Designing a minibinder for a Roseivirga DinB-like protein

The target is a DinB-like domain-containing protein from Roseivirga.

Target sequence: MAISTQKYLDGVINELEQAISRVENLTANLDEKTLNQPESHGKWSMLQCIEHITLATAVYVKNFKEKLNGQQLPAAADNYKGHWKGKMFAKMNAPKPEGEISMKLKTFKFLEPKSQLNSNTVMAEFKQVHKQMIALVEKSRAVNIDRIKVPTALGSMVKLRLGEALRFIIAHTQRHLVQLERIKNTVTK

Starting binder: SGPVFESDESAVNFAKELIIYVEEGIGTADKEDLREMIDMVEYVIAQSEERKAATTDEDLKAQLEDVLVRLRALLPIVQAKLAQ

Predicted structure:
């Protein structure tokens, strides 16, 4: 079912702003040692989880900049309805409330976080990258987000229409916000 | 390169979703979409064949064979649509 393109983009911006606030709230008043504490042996810390979100979103910041800096881009459409590939990848990455069958993908090496992280640096980069993404979403209001394809962090075979890449970014971020909260609850017991 | 699955179960689930979404989308797909469908179906066939050969879980092996049969049947349908 088609929806207003501008309302869709308003929702994307709201979700990105809420993600920034959520990460800030979850990390508030935690010291560097706690933020770097692995959830358990061989598992990510809170800072590693946040860095992973940042690394993944940064791929799209780069790719969106490249596509949106072009000239004579197709004009914005009034309505947005999505496309099969974007819907599939968004469903695959969305947080799952039940224990149904998993279709999780492995993290590529260039998206793996470092083992020792500085909290001020990780938080500043997270905020900067997500504010850059919000600015790119604002810029995309003027173009047909259903007619511009962008490379994804899933591999060269997977390109998504720009509007669908936004849905994927949100789904991926929300999945890892659930993970971030779980890590926090474990390391602050 | 394409998606890397965490497990045989993830590969089976992805294959099932791919089949559904290709079947639903083929009628309105443009040439570029059809090419992307073909590439993804071929990739998932190769991944499923490799995983079927390696797995020791008989239930997952049977599920991998089931999705392979369905993907192999689907591939020429998408290829024929692209050729139109």
């Amino acid at each position: 079912m088609a929806i207003s393109t501008q309302k869709y983009l308003d929702g994307v911006i709201n979700e990105l702003e809420q993600a920034i606030s959520r990460v800030e709230n979850l990390t508030a008043n935690l010291d560097e040692k706690t933020l770097n504490q692995p959830e358990s042996h061989g598992k990510w810390s809170m800072l590693q989880c946040i860095e992973h979100i940042t690394l993944a979103t940064a791929v799209y910041v780069k790719n969106f900049k490249e596509k949106l800096n072009g000239q004579q881009l197709p004009a914005a459409a009034d309505n947005y309805k999505g496309h099969w590939k974007g819907k599939m990848f968004a469903k695959m990455n969305a947080p799952k409330p039940e224990g149904e069958i998993s279709m999780k993908l492995k993290t590529f090496k260039f998206l793996e976080p470092k083992s020792q992280l500085n909290s001020n640096t990780v938080m500043a980069e997270f905020k900067q990258v997500h504010k850059q993404m919000i600015a790119l979403v604002e810029k995309s209001r003027a173009v047909n987000i259903d007619r511009i394809k962008v490379p994804t962090a899933l591999g060269s075979m997977v390109k998504l229409r720009l509007g669908e890449a936004l849905r994927f970014i949100i789904a991926h971020t929300q999945r890892h916000l659930v993970q971030l909260e779980r890590i926090k609850n474990t390391v602050t017991k | 390169s394409g998606p890397v699955f965490e497990s045989d179960e993830s590969a089976v689930n992805f294959a099932k979703e791919l089949i559904i979404y290709v079947e639903e989308g083929i009628g309105t797909a443009d040439k570029e979409d059809l090419r992307e469908m073909i590439d993804m179906v071929e990739y998932v066939i190769a991944q499923s064949e490799e995983r079927k050969a390696a797995t020791t879980d008989e239930d997952l092996k049977a599920q991998l064979e089931d999705v392979l049969v369905r993907l192999r049947a689907l591939l020429p349908i998408v290829q024929a649509k692209l050729a139109q």

All structures and outcomes here are computed predictions, untested by experiment.

1. Binder V4, in the N-terminal loop, pairs backbones with target K106, while L18 in helix 1 rests on target W84 and M88. What does V4Q/L18I do? Prediction: the mutant ranks lower, and the starting design stays. No reliable pose emerges, so the contacts cannot tell us which substitution is responsible.

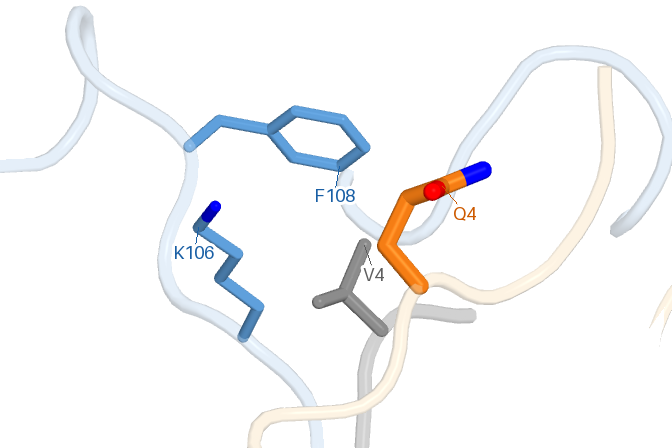
V4Q near target K106 and F108, with the old side chain gray, the new one orange and target residues blue. Here and below, any dashes link polar atoms that lie close in one sampled model; a bond that most other predictions lack is treated as absent in the text.

2. Binder E17, in helix 1, lies against target M88 and M103 and forms a salt bridge with K91. How does V4D/E17Y compare? Prediction: it is far superior by the score and becomes the best design so far. D4 keeps the backbone pairing and adds a salt bridge to target K106, while Y17 lies on M88 and M92. Both the charge pair and a ring among methionines plausibly help, but their shares are unknown.

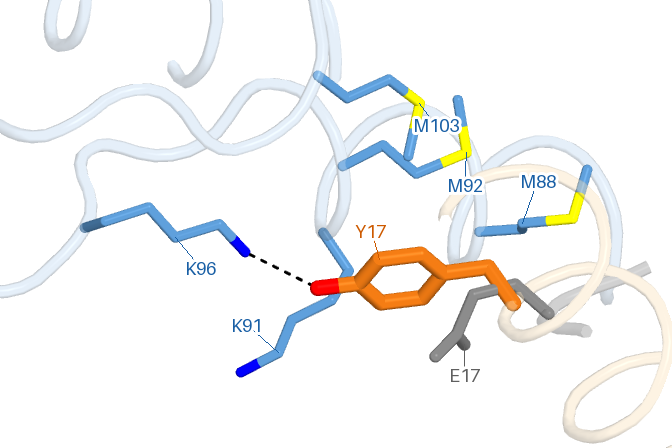
E17Y with target M88, K91, M92, K96 and M103.

3. Binder S1 hydrogen-bonds with target S156 and M157, and Y17 covers M88 and M92. Where does S1Q/Y17F rank? Prediction: far lower, so it is dropped. Without a dependable pose, we cannot distinguish the effect of a longer first residue from that of the missing hydroxyl.

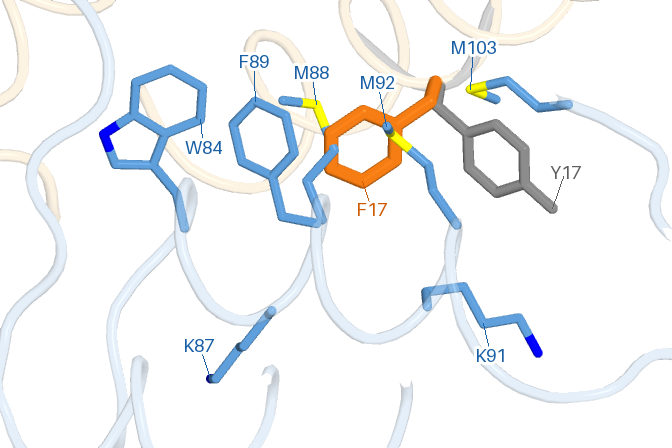
Y17F overlaid on the earlier pose, with target W84, K87, M88, F89, K91, M92 and M103.

4. Binder M40, in helix 2, touches target F89 and M157. What follows from M40I? Prediction: predicted affinity is much lower, and M40 stays. I40 meets target M157 and V158 but not F89, the pose shifts, and D4 pairs with target K109 instead of K106. The shorter, branched side chain probably cannot fit where flexible methionine does.

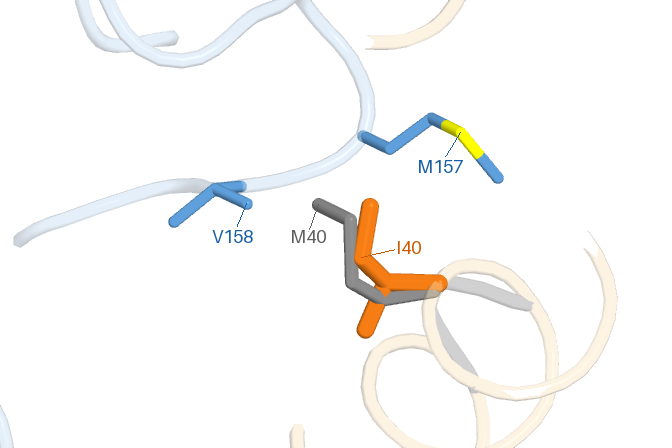
M40I with target M157 and V158, the old binder overlaid on the new pose.

5. In the binder's N-terminal loop, D4 and E6 both touch target K106, and E6 pairs backbones with K104. What about D4F/E6D? Prediction: the rank is essentially unchanged, and neither substitution is kept. F4 trades the salt bridge for contact with target F89 and V158, while D6 and S1 lose their backbone hydrogen bonds. New hydrophobic contact may offset the polar losses.

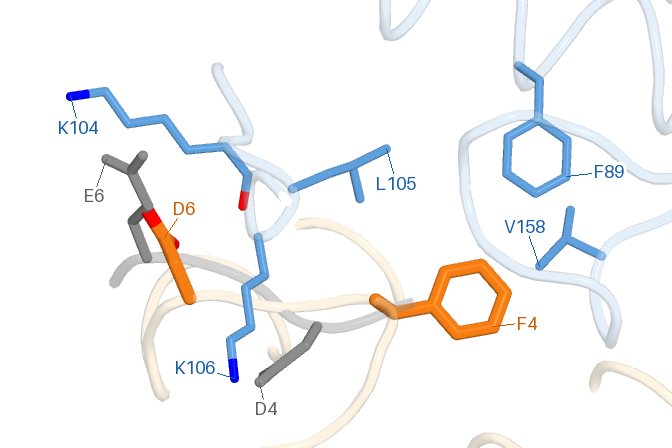
D4F/E6D with target F89, K104, L105, K106 and V158.

6. Binder E6 runs alongside target K104, and M40 sits on F89 and M157. How does E6N/M40R fare? Prediction: it is far inferior by the score and is discarded, with no trustworthy pose. Removing an acid and adding a base may both be unwelcome on this lysine-rich surface.

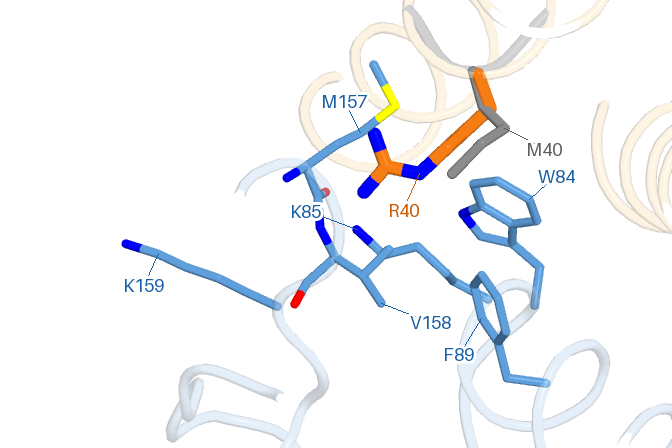
M40R overlaid on the earlier pose, with target W84, K85, F89, M157, V158 and K159.

7. Binder F5 rests on target M103 and L105, and Y17 on M88 and M92. What happens with F5P/Y17E? Prediction: the mutant ranks far lower and is set aside. Its placement is uncertain, but it removes aromatic rings from hydrophobic surfaces, and proline may also distort the loop that pairs with the target.

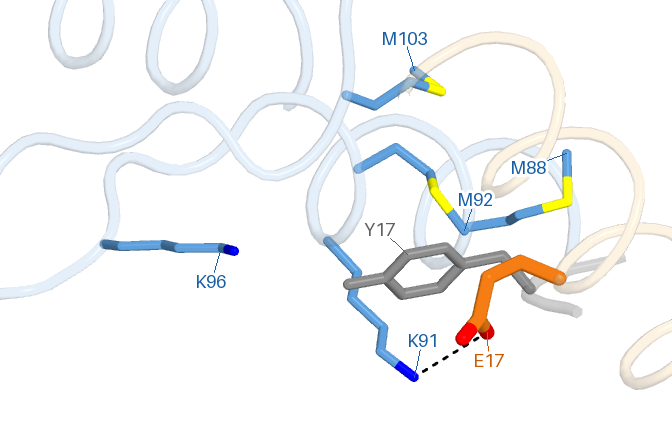
Y17E with target M88, K91, M92, K96 and M103.

8. Binder I77, in helix 3, has no consistent contact with the target. What is the effect of I77T? Prediction: predicted affinity is higher, making this the best design so far. T77 also stays clear of the target, and binder N13 loses its hydrogen bond to target S102. The contacts do not explain the gain.

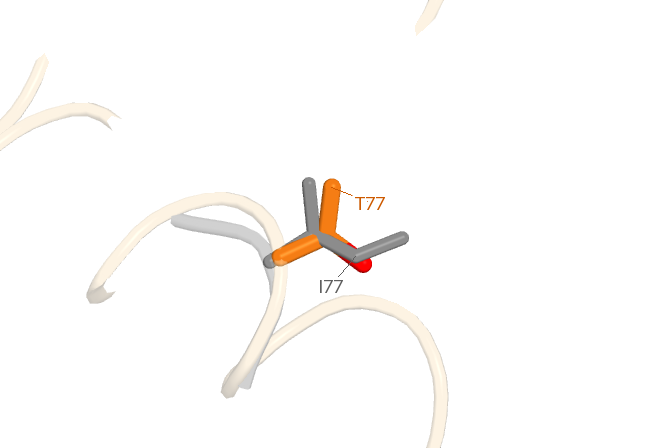
I77T, with no target residue close enough to be drawn.

9. Binder Y21, in helix 1, lies across target K87, M88 and K91. How does Y21F compare? Prediction: it ranks far lower, and Y21 stays. F21 has the same partners, but binder Y17 loses target M88 and binder V22 loses W84. The cost may come from how the neighbors settle around the new ring.

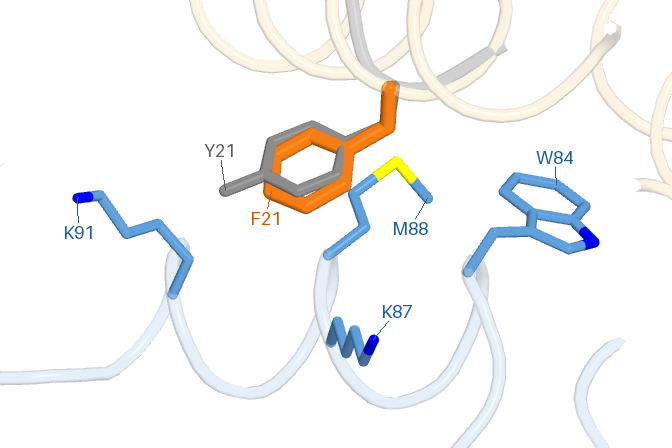
Y21F with target W84, K87, M88 and K91.

10. Binder I20 makes no lasting target contact, while adjacent Y21 meets target K87, M88 and K91. What does I20S/Y21F give? Prediction: a mutant far inferior by the score, which is not kept. S20 stays off the target, and Y17 and V22 lose the same contacts as before. Y21F alone seems enough to account for this.

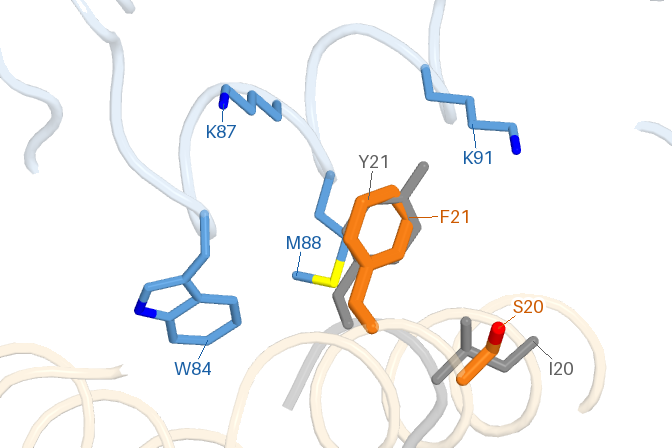
I20S/Y21F with target W84, K87, M88 and K91.

11. Binder F14, in helix 1, nestles among target M88, F89 and M92. What comes of F14L? Prediction: predicted affinity is much lower, so F14 remains. L14 reaches only M92, the pose moves, and S1 loses its hydrogen bonds. Leucine is probably too small to span this hydrophobic patch.

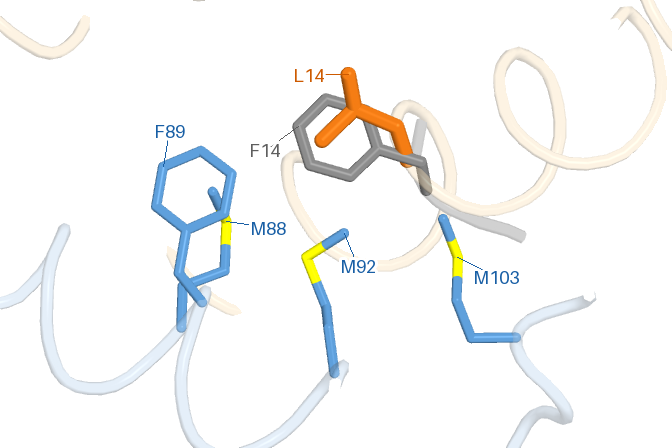
F14L with target M88, F89, M92 and M103.

12. In binder helix 2, E32 forms salt bridges with target K149 and R161, and M40 touches F89 and M157. Where does E32D/M40Y land? Prediction: it ranks lower and is dropped. D32 loses steady contact, probably for lack of reach, while Y40 exchanges target M157 for K85. Either could be the cause.

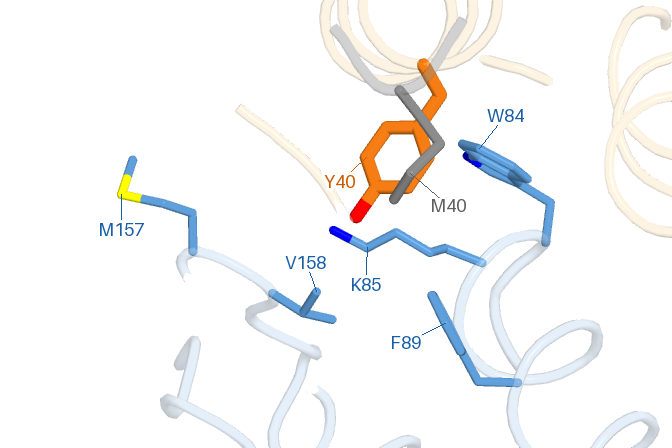
M40Y with target W84, K85, F89, M157 and V158.

13. Binder Y17 now touches target M88, M92 and M103, and Y21, a helical turn away, touches K87, M88 and K91. What does Y17F/Y21F do? Prediction: it is far superior by the score and becomes the best design so far. F17 adds target K91 and F21 adds W84. Since Y21F was harmful beside Y17, the positions appear coupled: perhaps the rings settle around M88 more closely when both hydroxyls are gone. Y17F is never tested alone, so its own share is unknown.

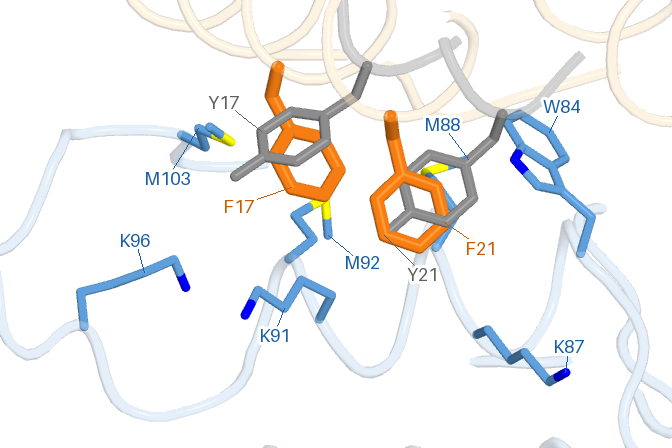
Y17F/Y21F with target W84, K87, M88, K91, M92, K96 and M103.

14. Binder F17 contacts target M88, K91, M92 and M103, while D33 in helix 2 hydrogen-bonds to the backbone of target W84. How does F17L/D33E fare? Prediction: it ranks far lower and is not adopted. L17 keeps the same partners, but E33 bonds to target H83 instead, and binder F21 and V22 lose W84. The longer acid may disturb the fit around that tryptophan.

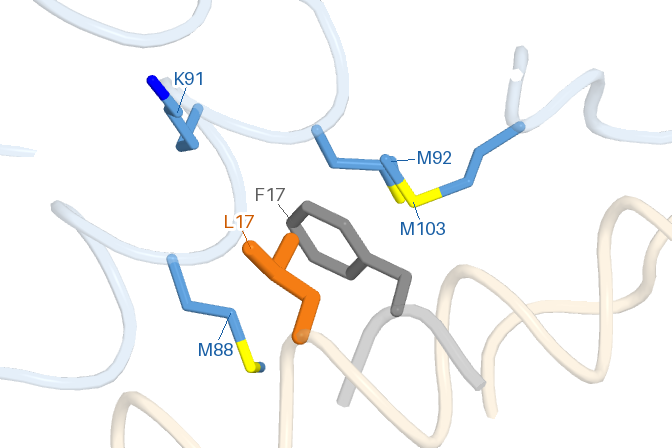
F17L with target M88, K91, M92 and M103.

15. And what of F17L alone, replacing the ring that meets target M88, K91, M92 and M103? Prediction: predicted affinity is lower, and F17 stays. L17 misses K91, and binder F21 again loses target W84. Leucine seems to fill the site less well, and the milder drop suggests that D33E added a cost in the previous mutant.

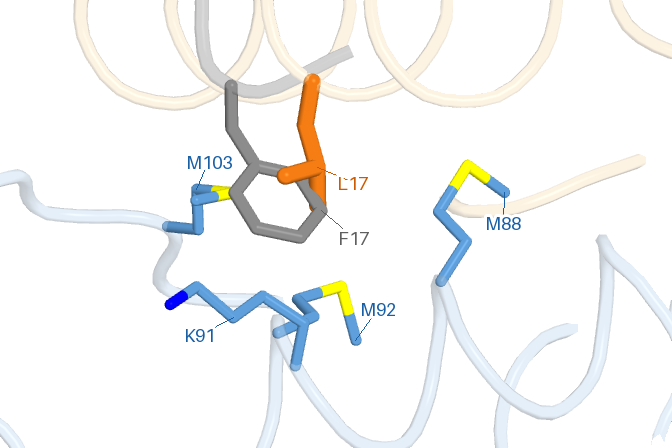
F17L with target M88, K91, M92 and M103.

16. Binder S10, in helix 1, touches target M103 and hydrogen-bonds to S102 and the K104 backbone, while E32 pairs with target R161. What follows from S10V/E32Q? Prediction: the mutant is far inferior by the score and is discarded. The pose shifts, both new residues only graze the target, and binder E6 loses its backbone pairing with K104. Valine lacks the hydroxyl and glutamine the charge, so either could loosen the fit.

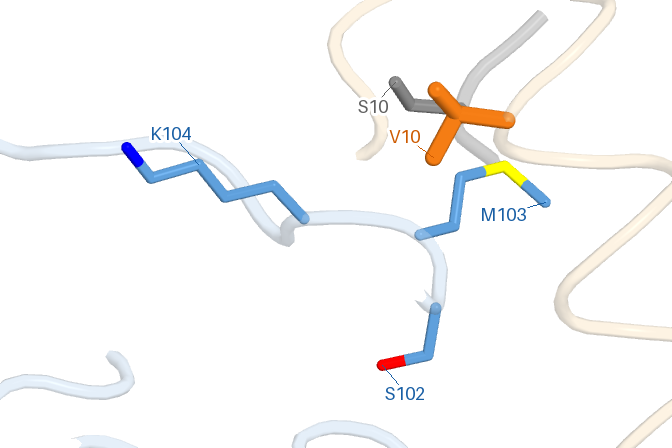
S10V with target S102, M103 and K104.

17. Binder S1 hydrogen-bonds to the backbone of target M157, and M40 now lies among W84, K85, M88 and F89. How does S1A/M40E compare? Prediction: it ranks far lower and is not kept. No credible pose is found. Burying a charge in a largely hydrophobic site is a likely reason, though the lost serine hydroxyl may contribute.

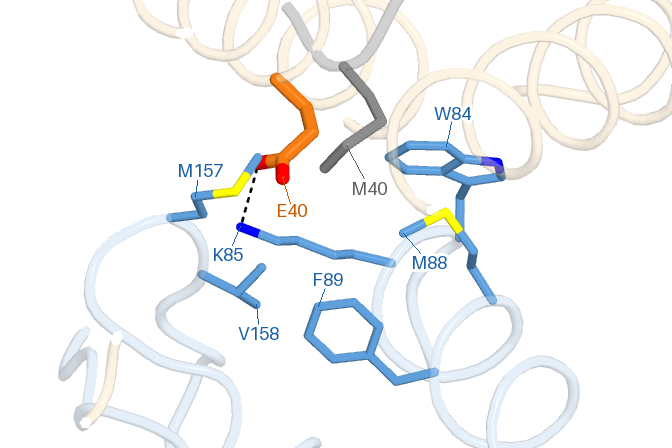
M40E with target W84, K85, M88, F89, M157 and V158.

The best design overall is mutant 13, which differs from the start by V4D/E17F/Y21F/I77T. It ranks far higher than the start, and its interface is predicted with confidence.

Final binder: SGPDFESDESAVNFAKFLIIFVEEGIGTADKEDLREMIDMVEYVIAQSEERKAATTDEDLKAQLEDVLVRLRALLPTVQAKLAQ

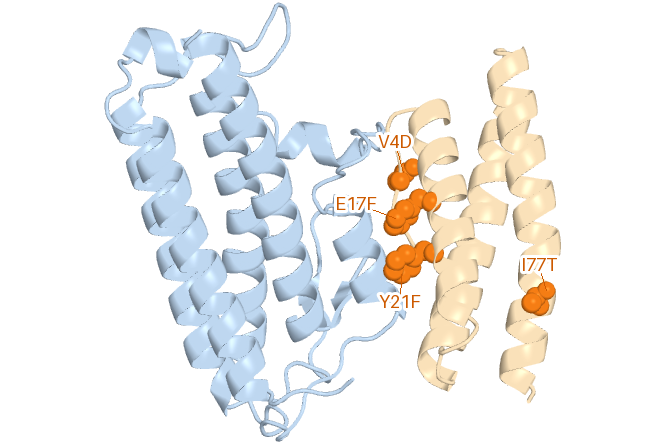
The final complex, with the target pale blue, the binder pale orange and side chains that differ from the start as orange spheres.

What does this target want? The predictions favor aromatic rings on the hydrophobic surface formed by its W84, M88, F89, M92 and M103. Phenylalanines at binder positions 14, 17 and 21 supply them, with F21 favored beside F17 but not beside Y17. Flexible M40 completes this core, and no mutant replacing it matches it.

At the edges, the favored binder pairs its N-terminal backbone with target K104 and K106 and rests F5 on M103 and L105. Position 4 appears to accept either an acid or an aromatic ring. A small hydroxyl side chain at 10, glutamate at 32 facing target R161 and aspartate at 33 beside W84 seem worth keeping, although their replacements are only tested alongside other substitutions. T77 is favored for reasons the contacts do not reveal.

The predictions argue against leucine at 14 or 17 and isoleucine at 40, and less directly against a charge at 40 or proline at 5.